Client: Which surface of this DUF695 domain-containing protein does my nanobody cover?

The target is: MKVNFYVIQRYLSWLTEGRGASNPETIDDWETYEVDMDAMIREARQNGDEDLLMLAIDSLVADPDGRIDEFVGHVYAFTDEDLGDLFSHAFEYIWPDAVLSAPGEGPDYQFVPMSDEEWAARKGG

The starting binder is: QVQLQESGGGLVQPGGSLRLSCAASGLTTDRFIMGWFRQAPGKEREFVAMILWGFFLTDYADSVKGRFTISRDNGKNTVYLQMDSLKPEDTAVYYCAATTNIGPNYKNPESYDSWGQGTQVTVSS

Consultant: It covers a helical patch around target Asp51, Leu52, Leu55, Asp58 and Phe91, extending to Met1, the stretch from Val99 to Tyr109, and the chain's end near Lys123. Binder CDR2 and CDR3 supply most contacts. Numbering is sequential along each chain, not by an antibody scheme. Nothing here is measured: structures and effects on binding are all computed.

Client: Explain briefly how binder Leu57Met changes binding.

Consultant: It erodes predicted binding. Leu57, in CDR2, nestles against target Met1, Leu52, Leu55 and Tyr109, whereas the methionine variant cannot be placed reliably. This hydrophobic patch probably prefers a branched, less flexible side chain.

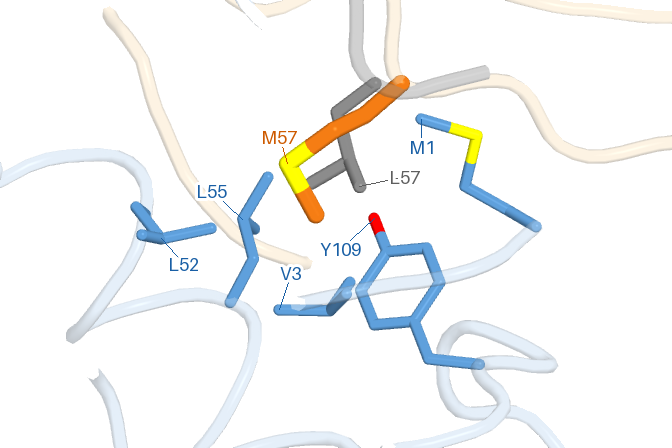
Binder Leu57Met, with the old side chain gray, the new one orange, and target Met1, Val3, Leu52, Leu55 and Tyr109 blue. Each close-up shows one of several predicted models, with close polar atoms joined by dashes; a bond that most other predictions lack is treated as absent in the text.

Client: Tell me whether Asp59Asn affects binding.

Consultant: It seems to: modelled binding weakens. Asp59, in CDR2, only grazes target Pro107 and Asp108, and with asparagine the binder's position is uncertain. Removing a negative charge near another might sound helpful, so the contacts don't explain this.

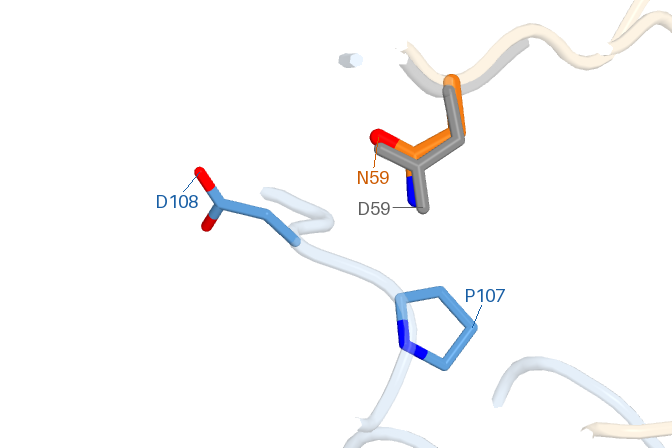
Asp59Asn, overlaid on the earlier pose, beside target Pro107 and Asp108.

Client: Should I expect Thr58Tyr to leave binding intact, or change it?

Consultant: Expect a change for the worse. Thr58, in CDR2, brushes target Met1 and Tyr109, and the tyrosine variant finds no dependable fit. A large ring may be hard to accommodate there.

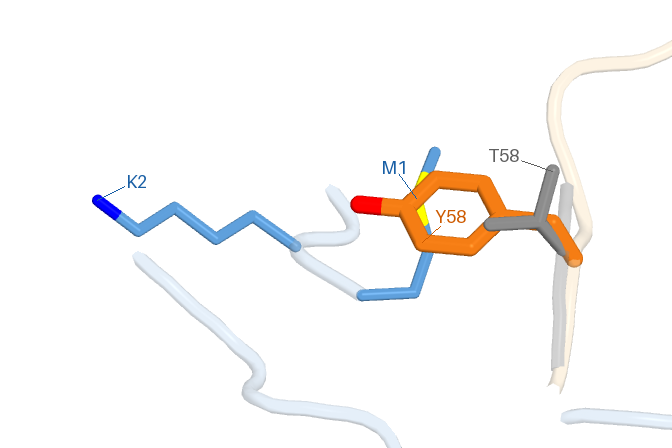
Thr58Tyr, overlaid on the earlier pose, beside target Met1 and Lys2.

Client: How does Pro104Val change binding?

Consultant: It lowers predicted binding. Pro104, in CDR3, rests against target Asp58 and Phe91; with valine, no clear binding mode emerges. Valine is also nonpolar, so proline's ring shape or backbone restraint may be what matters.

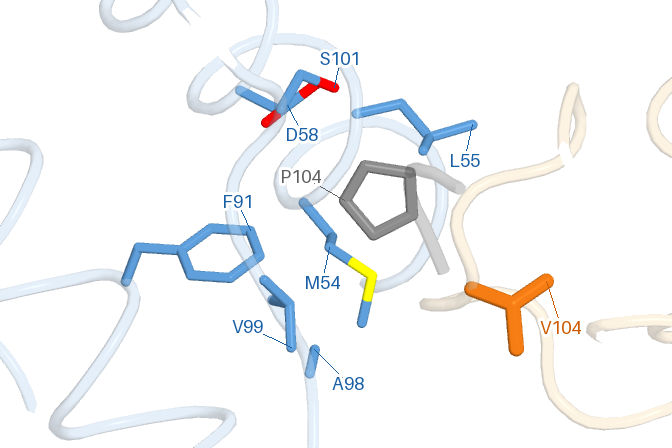
Pro104Val, overlaid on the earlier pose, with target residues including Leu55, Asp58 and Phe91.

Client: Does Gly103Trp affect binding?

Consultant: Apparently so: computed binding weakens. Gly103, in CDR3, lightly touches target Met54 and Leu55. The tryptophan variant has no reliable placement, perhaps because its bulk crowds that helix.

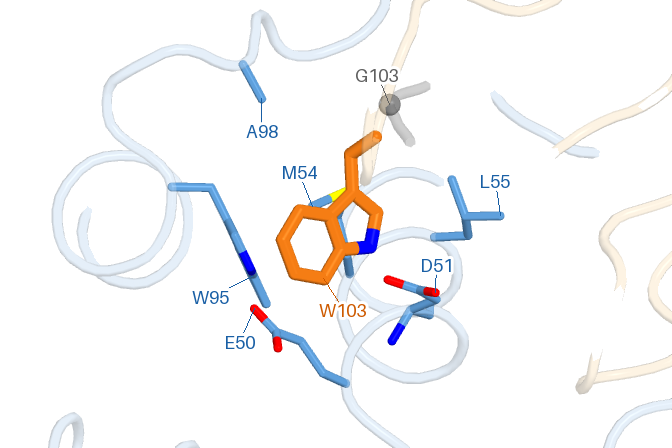
Gly103Trp, overlaid on the earlier pose, with target residues including Met54, Leu55 and Trp95.

Client: Would Asn105Arg leave binding intact, or change it?

Consultant: Change it, for the better, by prediction. Asn105, in CDR3, hydrogen-bonds to the backbone of target Val99. Arginine instead lies along target Val99 and Ser101 and bonds to the Leu100 backbone, while binder Phe55 gains contact with target Trp119. A long side chain tipped with hydrogen-bond donors plausibly suits this loop. This variant becomes the running best.

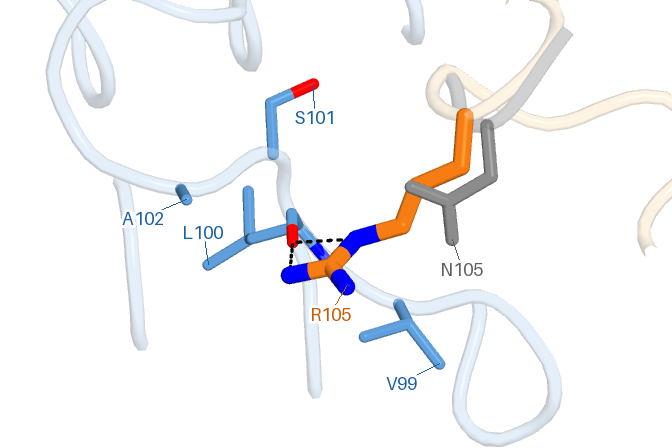
Asn105Arg beside target Val99, Leu100, Ser101 and Ala102.

Client: What does Phe55Leu do to binding on that background?

Consultant: It erodes modelled binding. Binder Phe55, in CDR2, spans target Asp49, Leu52, Trp119 and Lys123, but leucine keeps only Leu52. The smaller side chain seems to cover less of this surface, and the edit is set aside.

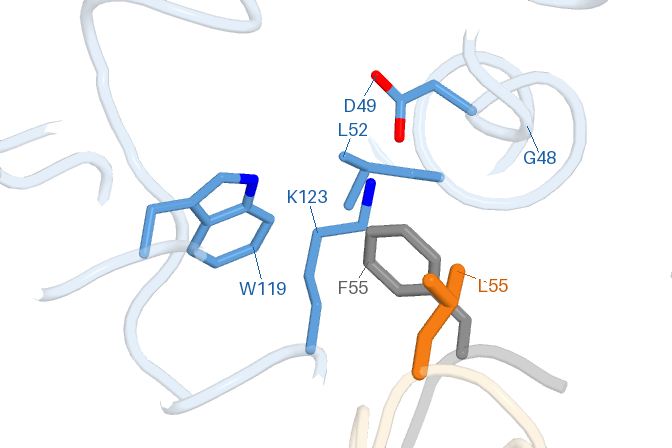
Phe55Leu among target Gly48, Asp49, Leu52, Trp119 and Lys123.

Client: Tell me whether Thr58Gln makes a difference.

Consultant: It seems to: predicted binding weakens. Glutamine skims target Met1 and Tyr109 just as threonine does, but binder Arg105 loses its contact with target Ser101. Since tyrosine also fares worse, compact threonine may help by supporting the binder's local shape.

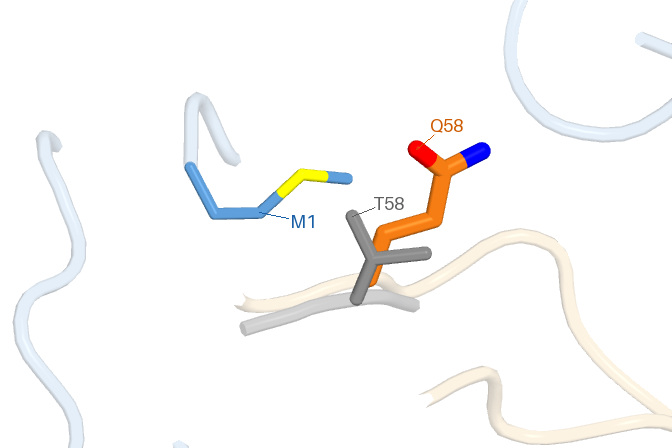
Thr58Gln beside target Met1.

Client: Should I expect binding to stay the same with Tyr106Ile?

Consultant: No, expect it to be far worse. Tyr106, in CDR3, lies against target Pro107, and isoleucine leaves the complex poorly defined. Aromatic rings often stack well on proline, which a branched aliphatic side chain probably cannot reproduce.

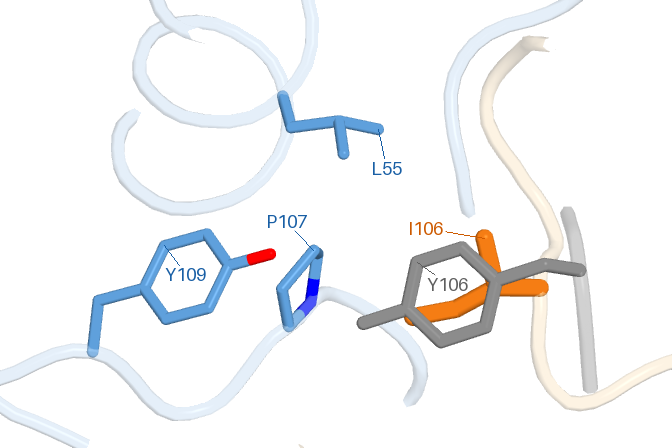
Tyr106Ile beside target Leu55, Pro107 and Tyr109.

Client: Explain how Phe56Gln and Pro104Asn together change binding.

Consultant: They sharply erode predicted binding. In the running best, CDR2's Phe56 just reaches target Met1 and Lys123, while binder Pro104 meets target Asp58 and Phe91. With both replaced by amides, there is no trustworthy arrangement. Losing nonpolar surface and loop rigidity could explain it, but neither edit can be blamed alone.

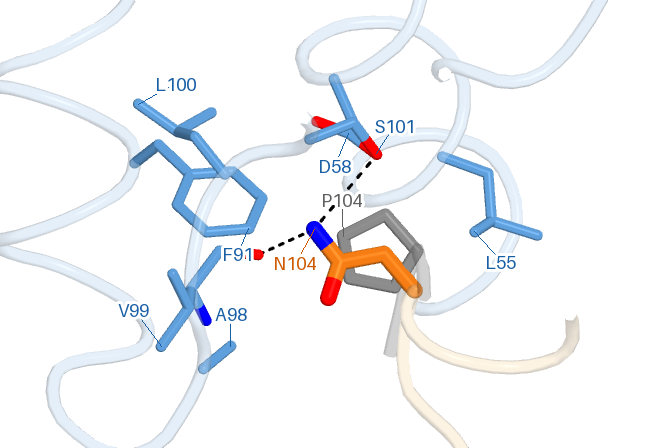
Pro104Asn with target residues including Leu55, Asp58 and Phe91.

Client: Does Arg105Asp affect binding?

Consultant: It seems to: computed binding weakens greatly. Arginine engages target Val99, Leu100 and Ser101, whereas the aspartate variant has no convincing fit. Aspartate is short, negative and unable to donate side-chain hydrogen bonds, probably a poor match for backbone carbonyls.

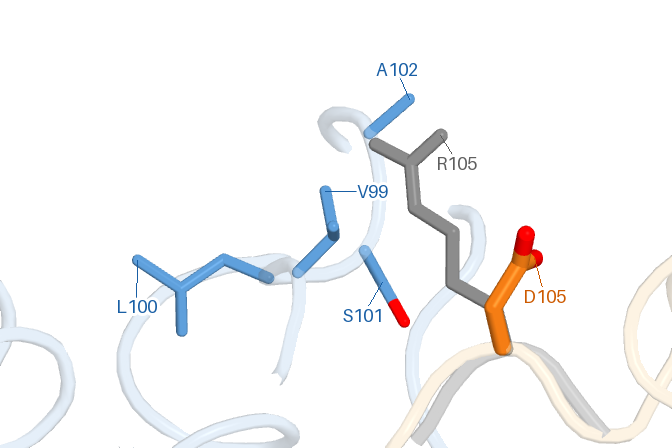
Arg105Asp, overlaid on the earlier pose, beside target Val99, Leu100, Ser101 and Ala102.

Client: Would Arg105Ser preserve binding, or change it?

Consultant: Change it, much for the worse, in the prediction. Serine retains only a glancing touch on target Val99, losing the Ser101 contact and the Leu100 backbone bond. Since serine is neutral, aspartate's charge is unlikely to be the whole story; reach appears important.

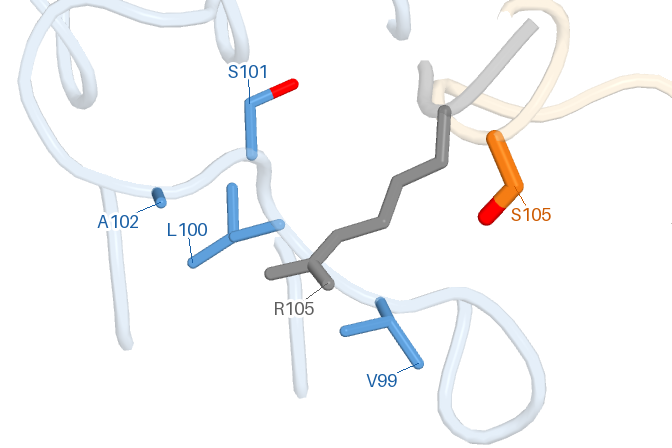
Arg105Ser beside target Val99, Leu100, Ser101 and Ala102.

Client: How does Phe55Leu combined with Asn108Arg change binding?

Consultant: The pair boosts predicted binding. In CDR3, Asn108 has no consistent target contact, but arginine forms a salt bridge with target Glu105. Binder Leu55 gives up target Asp49, Trp119 and Lys123, keeps Leu52, and adds Asp51 and a backbone hydrogen bond to Arg122.

Elsewhere, binder Lys107 bonds to the backbone of target Gly106. Binder Asp59 bonds to that of target Asp108, though their negative charges sit close, and binder Leu57 loses target Tyr109. Because Phe55Leu alone fares worse on the same background, Arg108 probably drives the gain, although it is never seen without the leucine. Both edits join the running best.

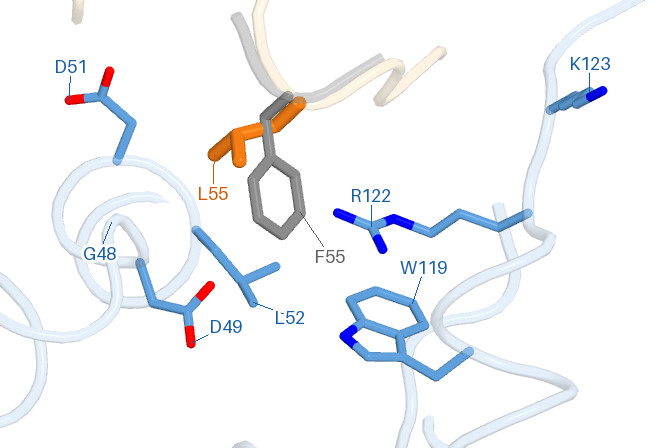
Phe55Leu with target residues including Asp51, Leu52, Trp119 and Arg122.

Client: Tell me whether Ile33Leu with Phe56Gly affects binding.

Consultant: It appears to: modelled binding falls steeply. Binder position 33, in CDR1, makes no lasting target contact with either side chain. Binder Phe56 leans on target Lys123, which glycine hardly reaches, and binder Leu55 loses its bond to target Arg122. Glycine may loosen CDR2, but an internal effect of Ile33Leu is also possible.

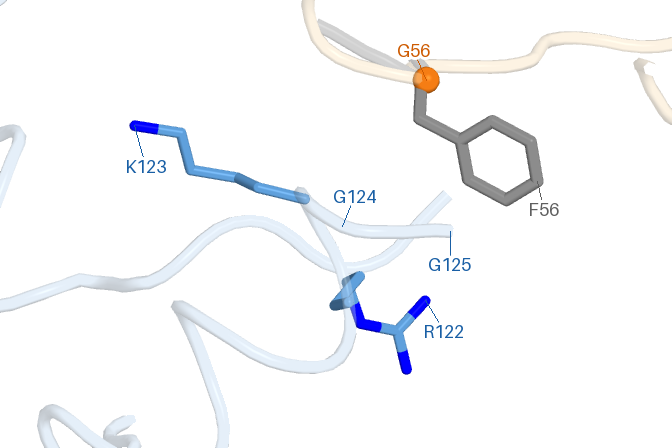
Phe56Gly beside target Arg122, Lys123, Gly124 and Gly125.

Client: Should I expect Phe56Gly with Asn101Lys to leave binding intact?

Consultant: Expect it to worsen. Glycine trades the contact with target Lys123 for a faint one with Met1. Binder Leu55 picks up target Lys123 but again loses the Arg122 bond. Binder position 101, in CDR3, has no steady partner before or after. The shared Phe56Gly is the likely culprit in both pairs, though no variant isolates it.

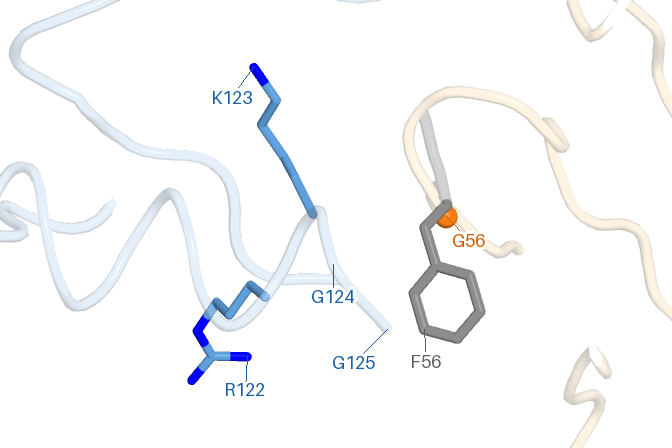
Phe56Gly with target Arg122, Lys123, Gly124 and Gly125.

Client: How does Gly103Thr change binding?

Consultant: It boosts computed binding. Glycine grazes target Met54 and Leu55, and threonine only Leu55, so direct contact doesn't explain the gain. However, neighbouring binder Pro104 gains a backbone hydrogen bond to target Ser101. Threonine may steady CDR3 without tryptophan's bulk. The edit is carried into the running best.

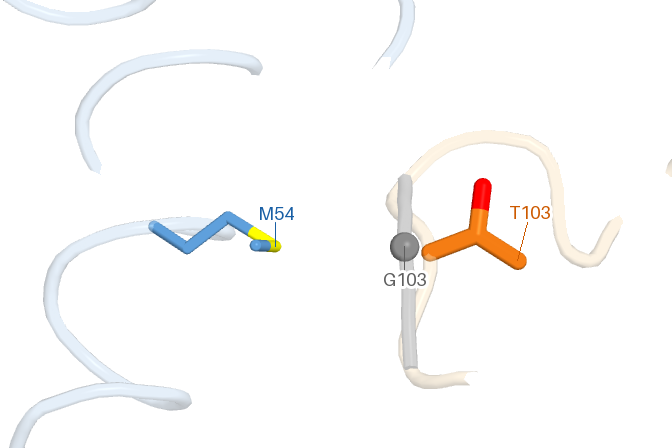
Gly103Thr beside target Met54.

Client: Does Pro104Leu affect binding?

Consultant: It seems to: predicted binding weakens greatly. Proline now fits against target Leu55, Asp58 and Phe91, besides its backbone bond to Ser101, while leucine leaves the binder's placement unresolved. As with valine, hydrophobicity apparently cannot substitute for proline's geometry.

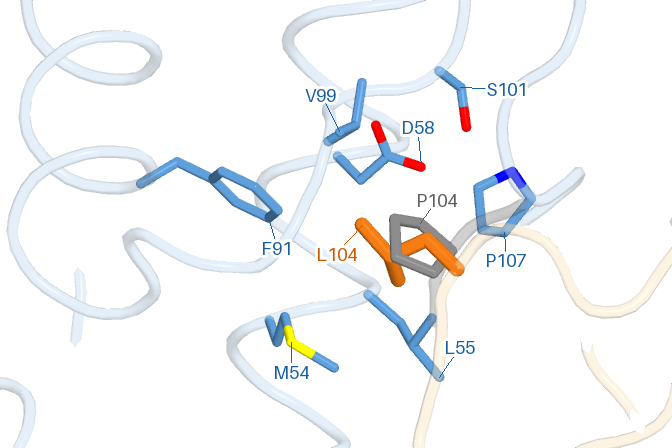
Pro104Leu with target residues including Leu55, Asp58, Phe91 and Ser101.

Client: Which variant ranks best overall?

Consultant: The one carrying Phe55Leu, Gly103Thr, Asn105Arg and Asn108Arg. It is predicted to bind far better than the start, with a confidently modelled interface.

Its sequence is: QVQLQESGGGLVQPGGSLRLSCAASGLTTDRFIMGWFRQAPGKEREFVAMILWGLFLTDYADSVKGRFTISRDNGKNTVYLQMDSLKPEDTAVYYCAATTNITPRYKRPESYDSWGQGTQVTVSS

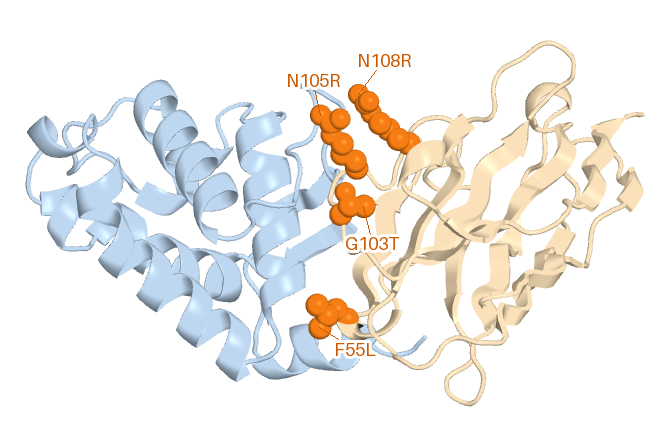
The final complex, with the target pale blue, the binder pale orange, and side chains that differ from the start as orange spheres.

Client: So what does this target want from a binder?

Consultant: The predictions favor a well-shaped CDR3 with long, positive side chains along the target's loop. That means proline at binder 104 against target Leu55, Asp58 and Phe91, with a modest threonine at 103 beside it. They favor arginine at binder 105 to reach the target Leu100 backbone, tyrosine at 106 against target Pro107, and arginine at 108 opposite target Glu105. Binder Lys107 adds a bond to the target Gly106 backbone.

In CDR2, they favor leucine at 57 against target Met1 and Leu52, keeping Thr58 and Asp59, and probably a large hydrophobic side chain at 56 along target Arg122 and Lys123. Leucine at binder 55 is supported only alongside Arg108. Binder Arg31 and Lys65 form salt bridges with target Asp51 and Asp108 respectively, and binder Ile102 also meets Asp51, though no variant probes these three.

The predictions argue against replacing binder Pro104, putting short or acidic side chains at 105, removing the ring at 106, enlarging 58 or placing tryptophan at 103, and, less certainly, against glycine at 56.